# Side-chain preferences of a nanobody against a DUF952 protein

The starting design is a 122-residue nanobody (VHH) directed at a DUF952 domain-containing protein from Cytophagales. All structures and outcomes described here are computed, and none has been measured.

Target sequence: MIYHIVPSTYWATFEDKPAYFSETFEAETFIHCSLQEQVAGVLERYYVGVTGLVLLHIDESKLTSTLLYEPAPHNGELFPHIYGGINREAVVEVTPLS

Starting design: QVQLVESGGALVQPGGSLRLSCAASGFTGEPLAERWYRQAPGKEREWVAGINVFLDTTSYEDSVEGRFTISRDDARNTVYLQMNSLKPEDTAVYYCTKIVLDLKRGRVHDYWGQGTQVTVSS

A model of the two together, with the target as the first chain:
Amino acid sequence: MIYHIVPSTYWATFEDKPAYFSETFEAETFIHCSLQEQVAGVLERYYVGVTGLVLLHIDESKLTSTLLYEPAPHNGELFPHIYGGINREAVVEVTPLS
Amino acid sequence: QVQLVESGGALVQPGGSLRLSCAASGFTGEPLAERWYRQAPGKEREWVAGINVFLDTTSYEDSVEGRFTISRDDARNTVYLQMNSLKPEDTAVYYCTKIVLDLKRGRVHDYWGQGTQVTVSS
Repeated sequence: MIYHIVPSTYWATFEDKPAYFSETFEAETFIHCSLQEQVAGVLERYYVGVTGLVLLHIDESKLTSTLLYEPAPHNGELFPHIYGGINREAVVEVTPLS
Repeated sequence: QVQLVESGGALVQPGGSLRLSCAASGFTGEPLAERWYRQAPGKEREWVAGINVFLDTTSYEDSVEGRFTISRDDARNTVYLQMNSLKPEDTAVYYCTKIVLDLKRGRVHDYWGQGTQVTVSS
């Protein structure tokens, strides 16, 4: 199971789409994801004071796009990166973050 | 052997136009992005324009939007940067890049050309 943090308003724009693409996908060519133990650190580093976030629970076995584990630039920790859209079938749960 | 070769850099007067070319050869794997960067003397390299191949979209840095156009010619395996209304601040070495997903090795490769000099001066 891997996880993706996204504003609920942005996630909602994909309700009628077959696949989700993150706000940074066009520029970066992949979607940033996290392991369960990495989610808290990502929230603390990048989302301090941000409300209206949801956590996408992604079943890796249902992904249709390539998943690679790649080092973060600043500390070398490996993070899951999805090189393509996240097909809706792979999103098995959406939980609020607040 | 993977190669990117930029060409078309020149000396041009302000308000002029140039078209840069980026010829690619030896690539295997899935292309993800094609981009142009530039580096002016004494400055860090900066992104200029890009194609996201997966989305089939183009994007531009604010200072060049409306003046520069990135495009692809798949038959020639070449990416172009059309630069119009050139300004002295556009003076830089221009680099093309290509991001490729190597499914065989499970890796992403970011390839760079050698650069082509653009000088905008009266």

Numbering runs sequentially along each chain rather than by an antibody scheme. In the binder's CDR2, Asn52 hydrogen-bonds to the backbone of target Phe25 and Glu26, Thr57 bonds to that glutamate, and Phe54 and Leu55 rest against target Phe21 and Phe25. In CDR1, Leu32 meets target Thr29 and Tyr83, while Arg35 bonds to the backbone of target Ala27. CDR3 places Leu101 and Leu103 on target Thr66, and Val108 on target Tyr83.

Each candidate carries replacements in the binder and is compared with its parent, the best design so far.

## 1. Phe54Asn and Ser59Tyr

Together, Phe54Asn and Ser59Tyr are predicted to weaken binding greatly. The parent's Phe54 covers target Phe21, Phe25 and Gly84, whereas Ser59 only grazes target Glu26. The candidate cannot be placed reliably, plausibly because a small amide is a poor partner for those aromatic rings.

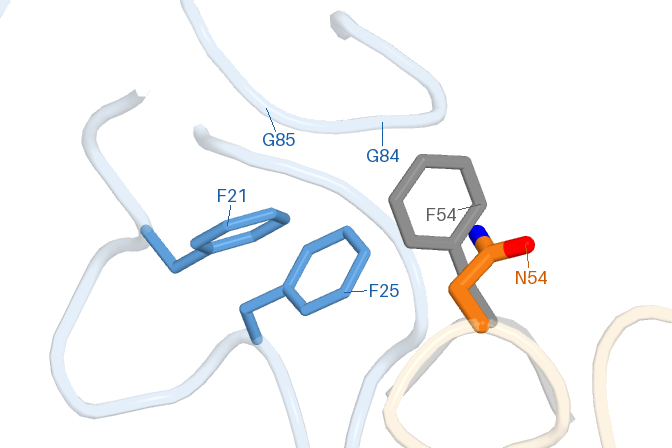
Phe54Asn overlaid on the parent's pose near target Phe21, Phe25 and Gly84, with the old side chain gray, the new one orange and target residues blue. In every panel, a dashed line is a polar contact in that particular model; the description keeps to bonds found in a majority of the models.

## 2. Leu32Asn and Leu55Lys

With Leu32Asn and Leu55Lys, the nanobody is far less likely to bind, by the model. Both leucines lie against target aromatics, Leu32 on Tyr83 and Leu55 on Phe21 and Phe25. Making both polar probably sacrifices hydrophobic contact, although no dependable pose emerges to show this.

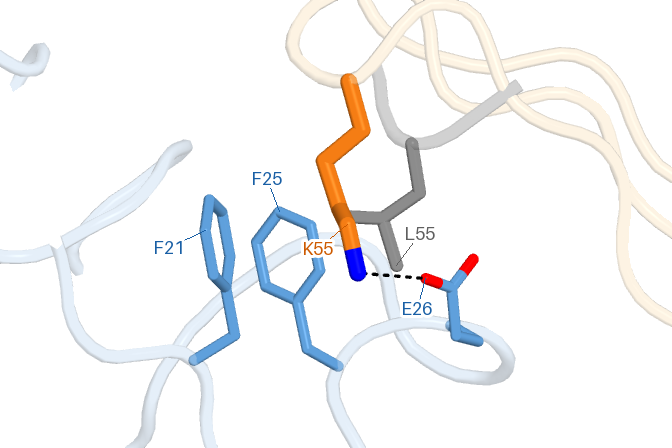
Leu55Lys beside target Phe21, Phe25 and Glu26.

## 3. Asn52Ser and Thr58Leu

The candidate carrying Asn52Ser and Thr58Leu is predicted to bind much more weakly, and its placement is uncertain. Serine may be too short to reproduce the hydrogen bonds from Asn52 to the target backbone. Thr58 merely brushes target Glu26, but its replacement could also contribute.

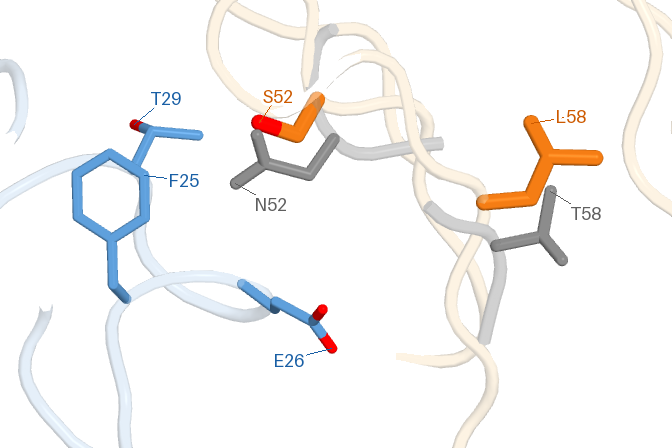
Asn52Ser and Thr58Leu near target Phe25, Glu26 and Thr29.

## 4. Arg35Thr and Thr57Arg

Combining Arg35Thr with Thr57Arg sharply weakens predicted binding. Both original side chains form hydrogen bonds, Arg35 to the backbone of target Ala27 and Thr57 to target Glu26. Threonine presumably cannot match arginine's reach from position 35, though the new contacts are unresolved.

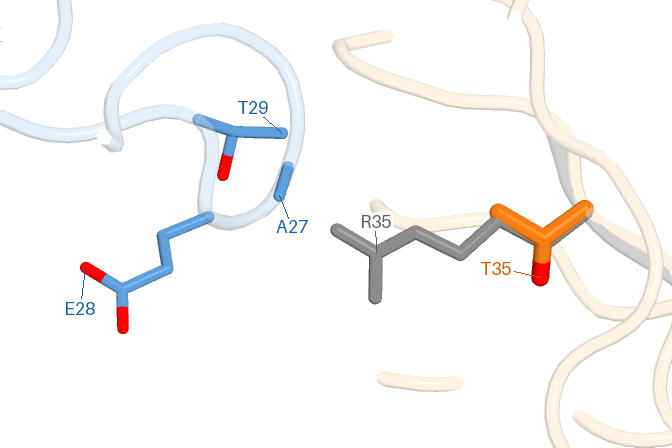
Arg35Thr overlaid on the parent's pose, with target Ala27, Glu28 and Thr29.

## 5. Asn52Gly and Gly106Leu

Asn52Gly and Gly106Leu make binding much less likely, by the model, which finds no convincing arrangement. Glycine removes the amide that Asn52 offers to the backbone of target Phe25 and Glu26. This seems a likelier cause than the change at Gly106, which scarcely reaches target Leu68.

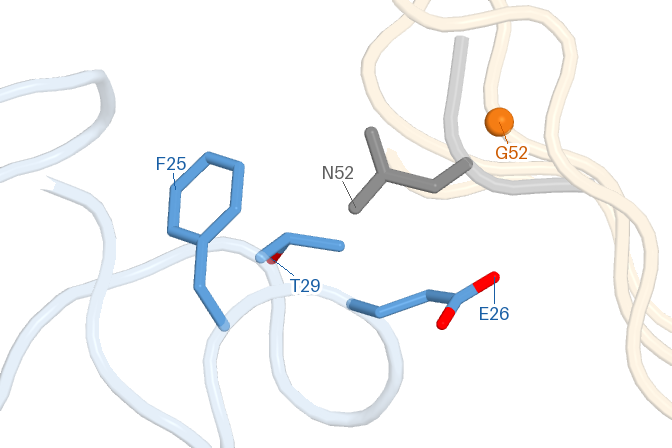
Asn52Gly superimposed on the parent's pose, with target Phe25, Glu26 and Thr29.

## 6. Ile99Lys and Gly106Arg

Ile99Lys and Gly106Arg are predicted to strengthen binding greatly. Where Ile99 has no persistent contact, Lys99 hydrogen-bonds to target Thr29 and the backbone of target Glu28. Arg106 bonds to the backbone of target Leu67 and lies along target Leu68.

Long hydrogen-bond donors appear to span gaps that the old residues leave open, although neither replacement can be credited alone. This candidate becomes the parent.

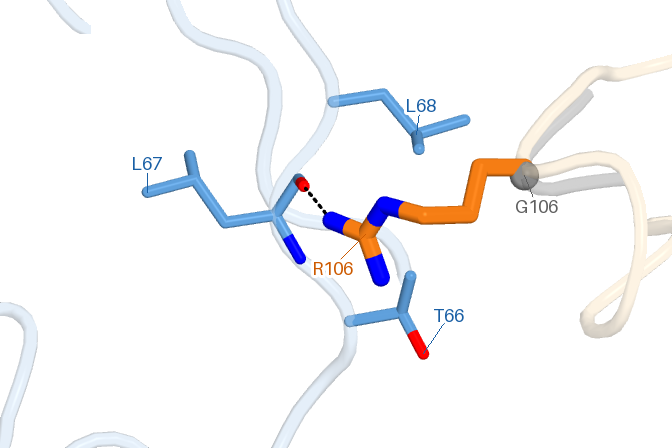
Gly106Arg beside target Thr66, Leu67 and Leu68.

## 7. Leu55Arg and Lys104Arg

With Leu55Arg and Lys104Arg, the nanobody is predicted to bind far more weakly than its new parent. Arg55 still meets target Phe21 and Phe25 but loses target Glu26, and binder Lys99 exchanges its hydrogen bonds for simple contact with target Thr29. Position 104 has no lasting contact either way, so suspicion falls on the charge at 55.

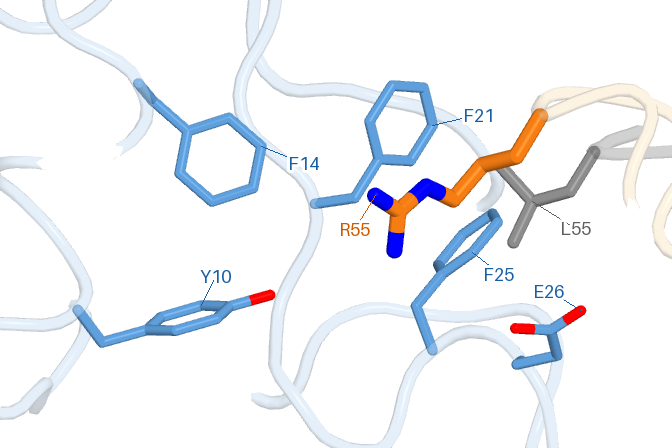
Leu55Arg among target Tyr10, Phe14, Phe21, Phe25 and Glu26.

## 8. Asn52Gln and Leu101Thr

The pairing of Asn52Gln and Leu101Thr is far less likely to bind, by the model, and yields no trustworthy pose. Glutamine keeps the amide, but its extra methylene may misalign it with the target backbone. Threonine at 101 may also cover target Thr66 less well than leucine.

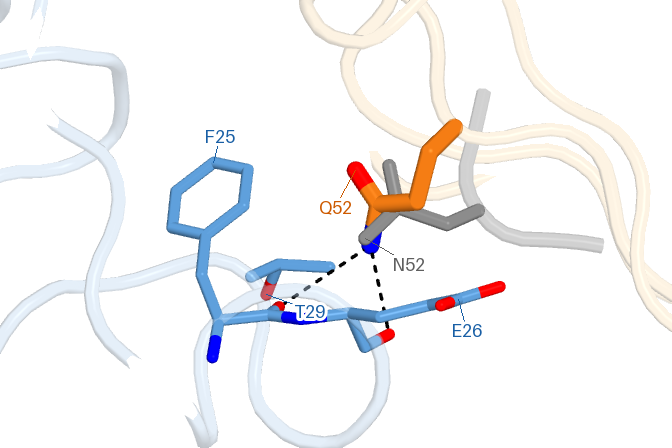
Asn52Gln near target Phe25, Glu26 and Thr29.

## 9. Leu55Arg and Thr58Pro

Leu55Arg with Thr58Pro is predicted to weaken binding severely. Arg55 forms a salt bridge with target Glu26 but leaves target Phe25, and Pro58 makes no stable contact. Binder Arg35 and Asn52 gain hydrogen bonds, yet Asn52 loses those to the target backbone, and Leu32 parts from target Thr29. The new polar contacts apparently do not compensate, and proline may distort CDR2.

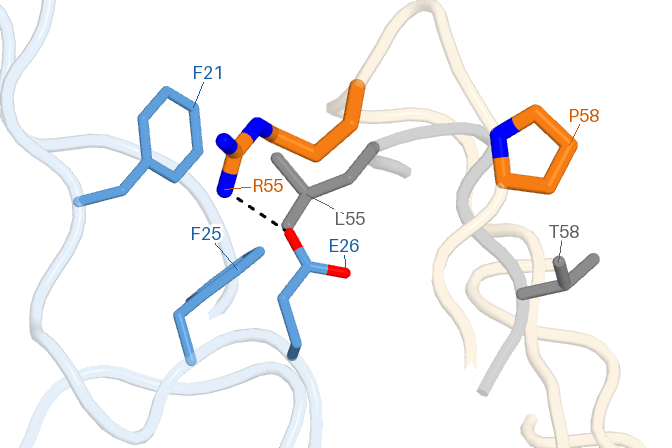
Leu55Arg and Thr58Pro with target Phe21, Phe25 and Glu26.

## 10. Lys99Tyr and Arg106Ile

After Lys99Tyr and Arg106Ile, predicted binding is much weaker. The parent uses these positions to hydrogen-bond to target Glu28, Thr29 and Leu67. The candidate's geometry is uncertain, but isoleucine has no side-chain donor and tyrosine lacks lysine's flexibility, so those bonds are probably disrupted.

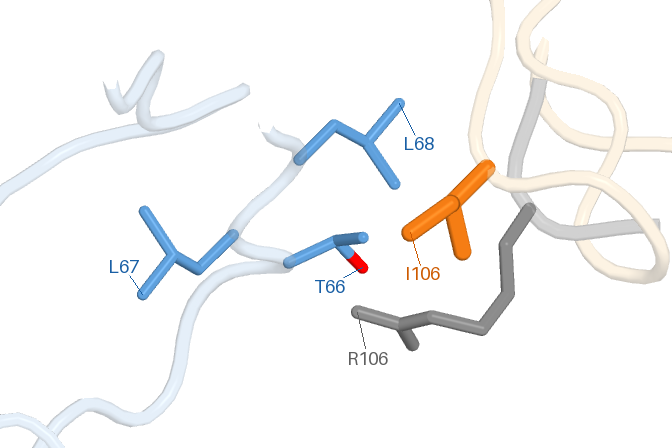
Arg106Ile overlaid on the parent's pose, with target Thr66, Leu67 and Leu68.

## 11. Ala33Ser, Phe54Ile and Thr57Lys

The candidate with Ala33Ser, Phe54Ile and Thr57Lys is predicted to bind more tightly and becomes the parent. Ser33, like alanine, only skims target Thr29. Ile54 retains target Phe21 and Phe25 while releasing target Gly84, and Lys57 rests against target Glu26 where threonine makes a hydrogen bond.

Lysine's charge may suit that acidic neighbour. However, binder Lys99 also loses its hydrogen bonds, so the contacts do not readily explain the gain.

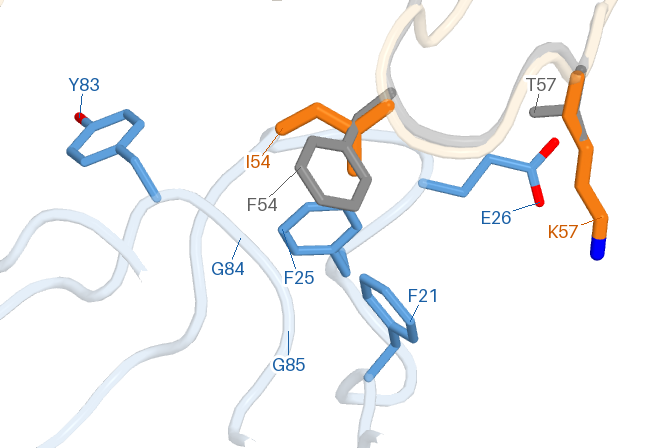
Phe54Ile and Thr57Lys near target Phe21, Phe25, Glu26 and Gly84.

## 12. Leu55Asp and Val108Thr

Leu55Asp and Val108Thr leave the nanobody far less likely to bind, by the model, with no settled pose. Aspartate would put a negative charge beside target Glu26 and the two phenylalanines. Threonine would add a hydroxyl where valine meets target Tyr83. Either could undermine nonpolar contact.

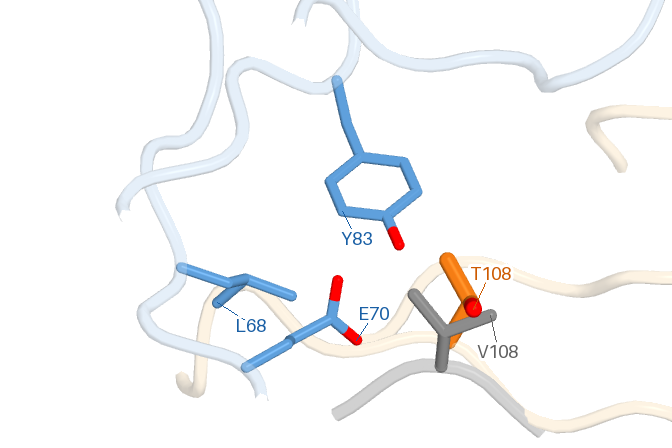
Val108Thr superimposed on the parent's pose, with target Leu68, Glu70 and Tyr83.

## 13. Leu101Asn and Arg106Ile

Introducing Leu101Asn and Arg106Ile is predicted to weaken binding greatly. In the parent, these residues hold CDR3 against the target from Thr66 to Leu68. Removing both a hydrophobic side chain and a donor plausibly loosens that hold, though the modelled complex is too uncertain to confirm it.

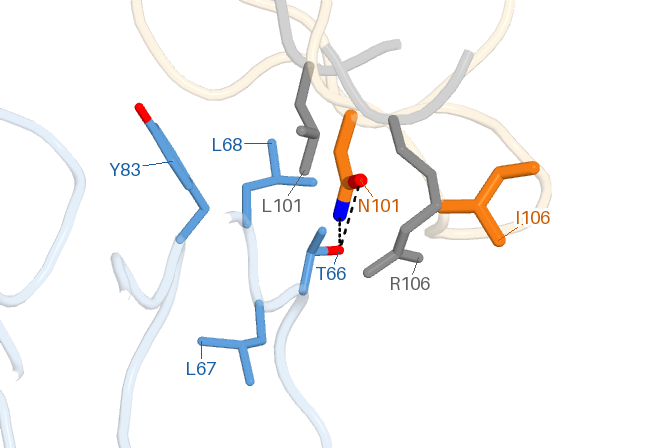
Leu101Asn and Arg106Ile near target Thr66, Leu67, Leu68 and Tyr83.

## 14. Leu32Phe and Leu55Gly

A candidate bearing Leu32Phe and Leu55Gly is predicted to bind much more weakly and cannot be positioned reliably. Glycine deletes the side chain covering target Phe21, Phe25 and Glu26. Phenylalanine remains hydrophobic but may be too bulky for the space beside target Thr29 and Tyr83.

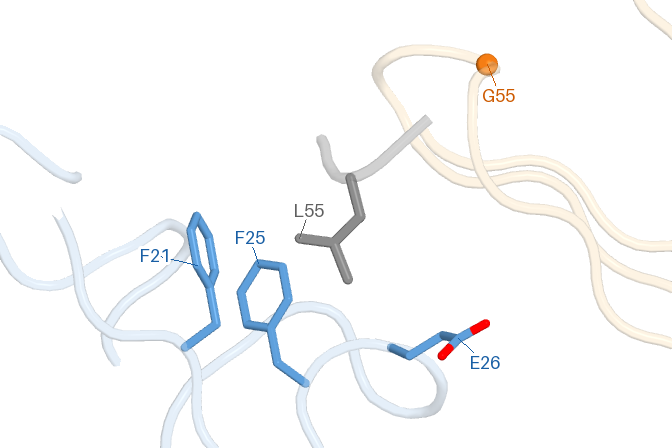
Leu55Gly overlaid on the parent's pose, with target Phe21, Phe25 and Glu26.

## 15. Ser33Ala and His109Tyr

Ser33Ala and His109Tyr make binding more likely, by the model, and both are carried forward. The restored alanine still only grazes target Thr29, and neither residue at 109 touches the target consistently. Binder Lys99 regains its bond to the backbone of target Glu28, suggesting an indirect effect, perhaps on loop shape.

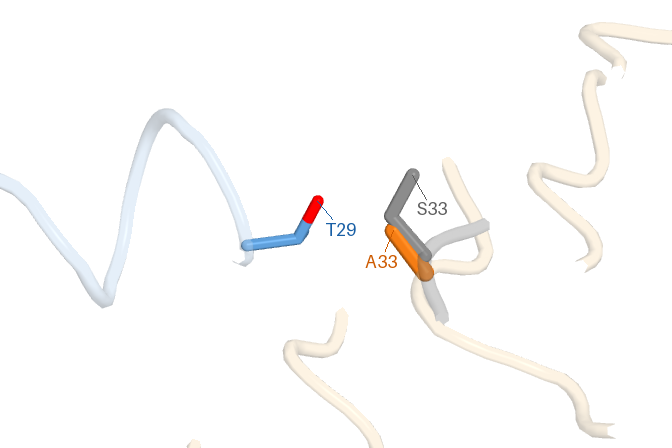
Ser33Ala beside target Thr29.

## 16. Leu55Arg, Leu101Ile and Arg105Glu

Together, Leu55Arg, Leu101Ile and Arg105Glu are predicted to weaken binding. Arg55 keeps both target phenylalanines and forms a salt bridge with target Glu26, while Ile101 reaches target Leu68 and Tyr83 as well as Thr66. Position 105 has no sustained contact before or after. These contacts do not explain the loss, although partly burying arginine's charge may be costly.

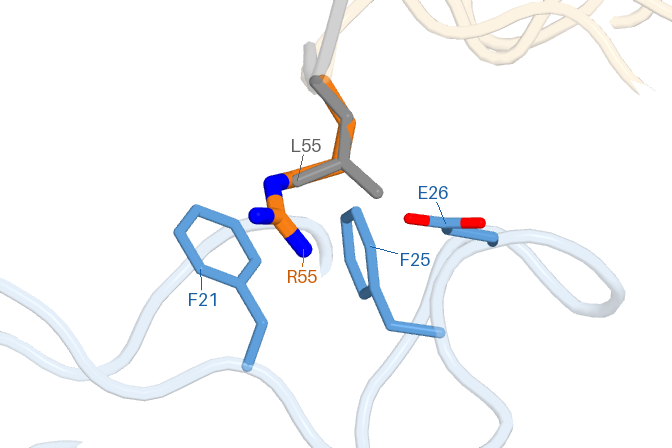
Leu55Arg beside target Phe21, Phe25 and Glu26.

## 17. Asn52Arg, Lys57Trp and Val108Leu

With Asn52Arg, Lys57Trp and Val108Leu, binding is far less likely, by the model. All three enlarge interface side chains, the first two at target Glu26 and the third at target Tyr83. Crowding and loss of the Asn52 hydrogen bonds are plausible causes, but no credible pose distinguishes them.

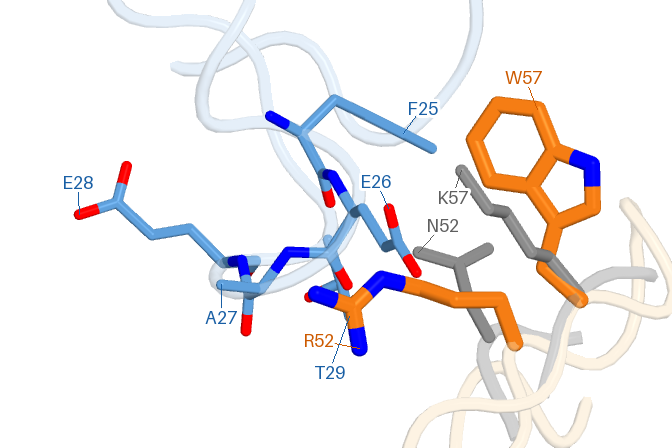
Asn52Arg and Lys57Trp overlaid on the parent's pose, with target Phe25 through Thr29.

## The best design and what the target favors

Candidate 15 is the best overall and is predicted to bind far more tightly than the starting design, with a confidently modelled interface. It differs from the start by Phe54Ile, Thr57Lys, Ile99Lys, Gly106Arg and His109Tyr.

Final design: QVQLVESGGALVQPGGSLRLSCAASGFTGEPLAERWYRQAPGKEREWVAGINVILDKTSYEDSVEGRFTISRDDARNTVYLQMNSLKPEDTAVYYCTKKVLDLKRRRVYDYWGQGTQVTVSS

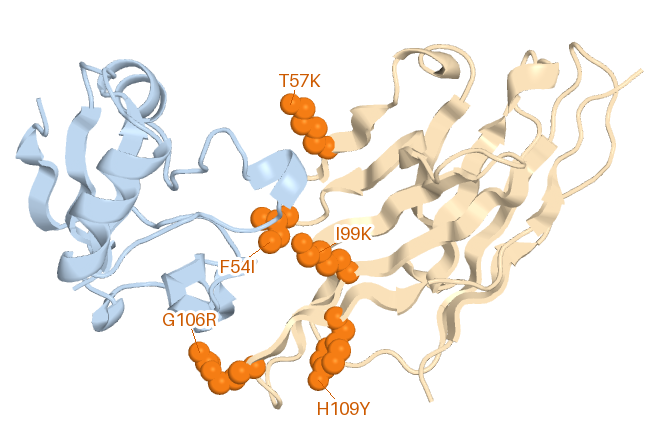
The final complex, with the target pale blue, the binder pale orange and side chains that differ from the start as orange spheres.

Because every candidate combines replacements, preferences at single positions remain inferences. In CDR2, the predictions favor asparagine at 52 for the backbone of target Phe25 and Glu26, with a hydrophobic residue at 54 and leucine at 55 against target Phe21 and Phe25. Lysine at 57 appears compatible with target Glu26.

In CDR3, they favor long, positively charged donors: Lys99 for target Glu28 and Thr29, and Arg106 for the backbone of target Leu67. Binder Arg35 similarly reaches the backbone of target Ala27. The binder's Leu32, Leu101, Leu103 and Val108 complete the interface with nonpolar contact across target Thr29, Thr66 and Tyr83.

The predictions argue against shortening or lengthening binder residue 52, placing glycine or a charge at 55 even when a salt bridge forms, making the nonpolar contact positions polar, or giving up the long donors at 35, 99 and 106.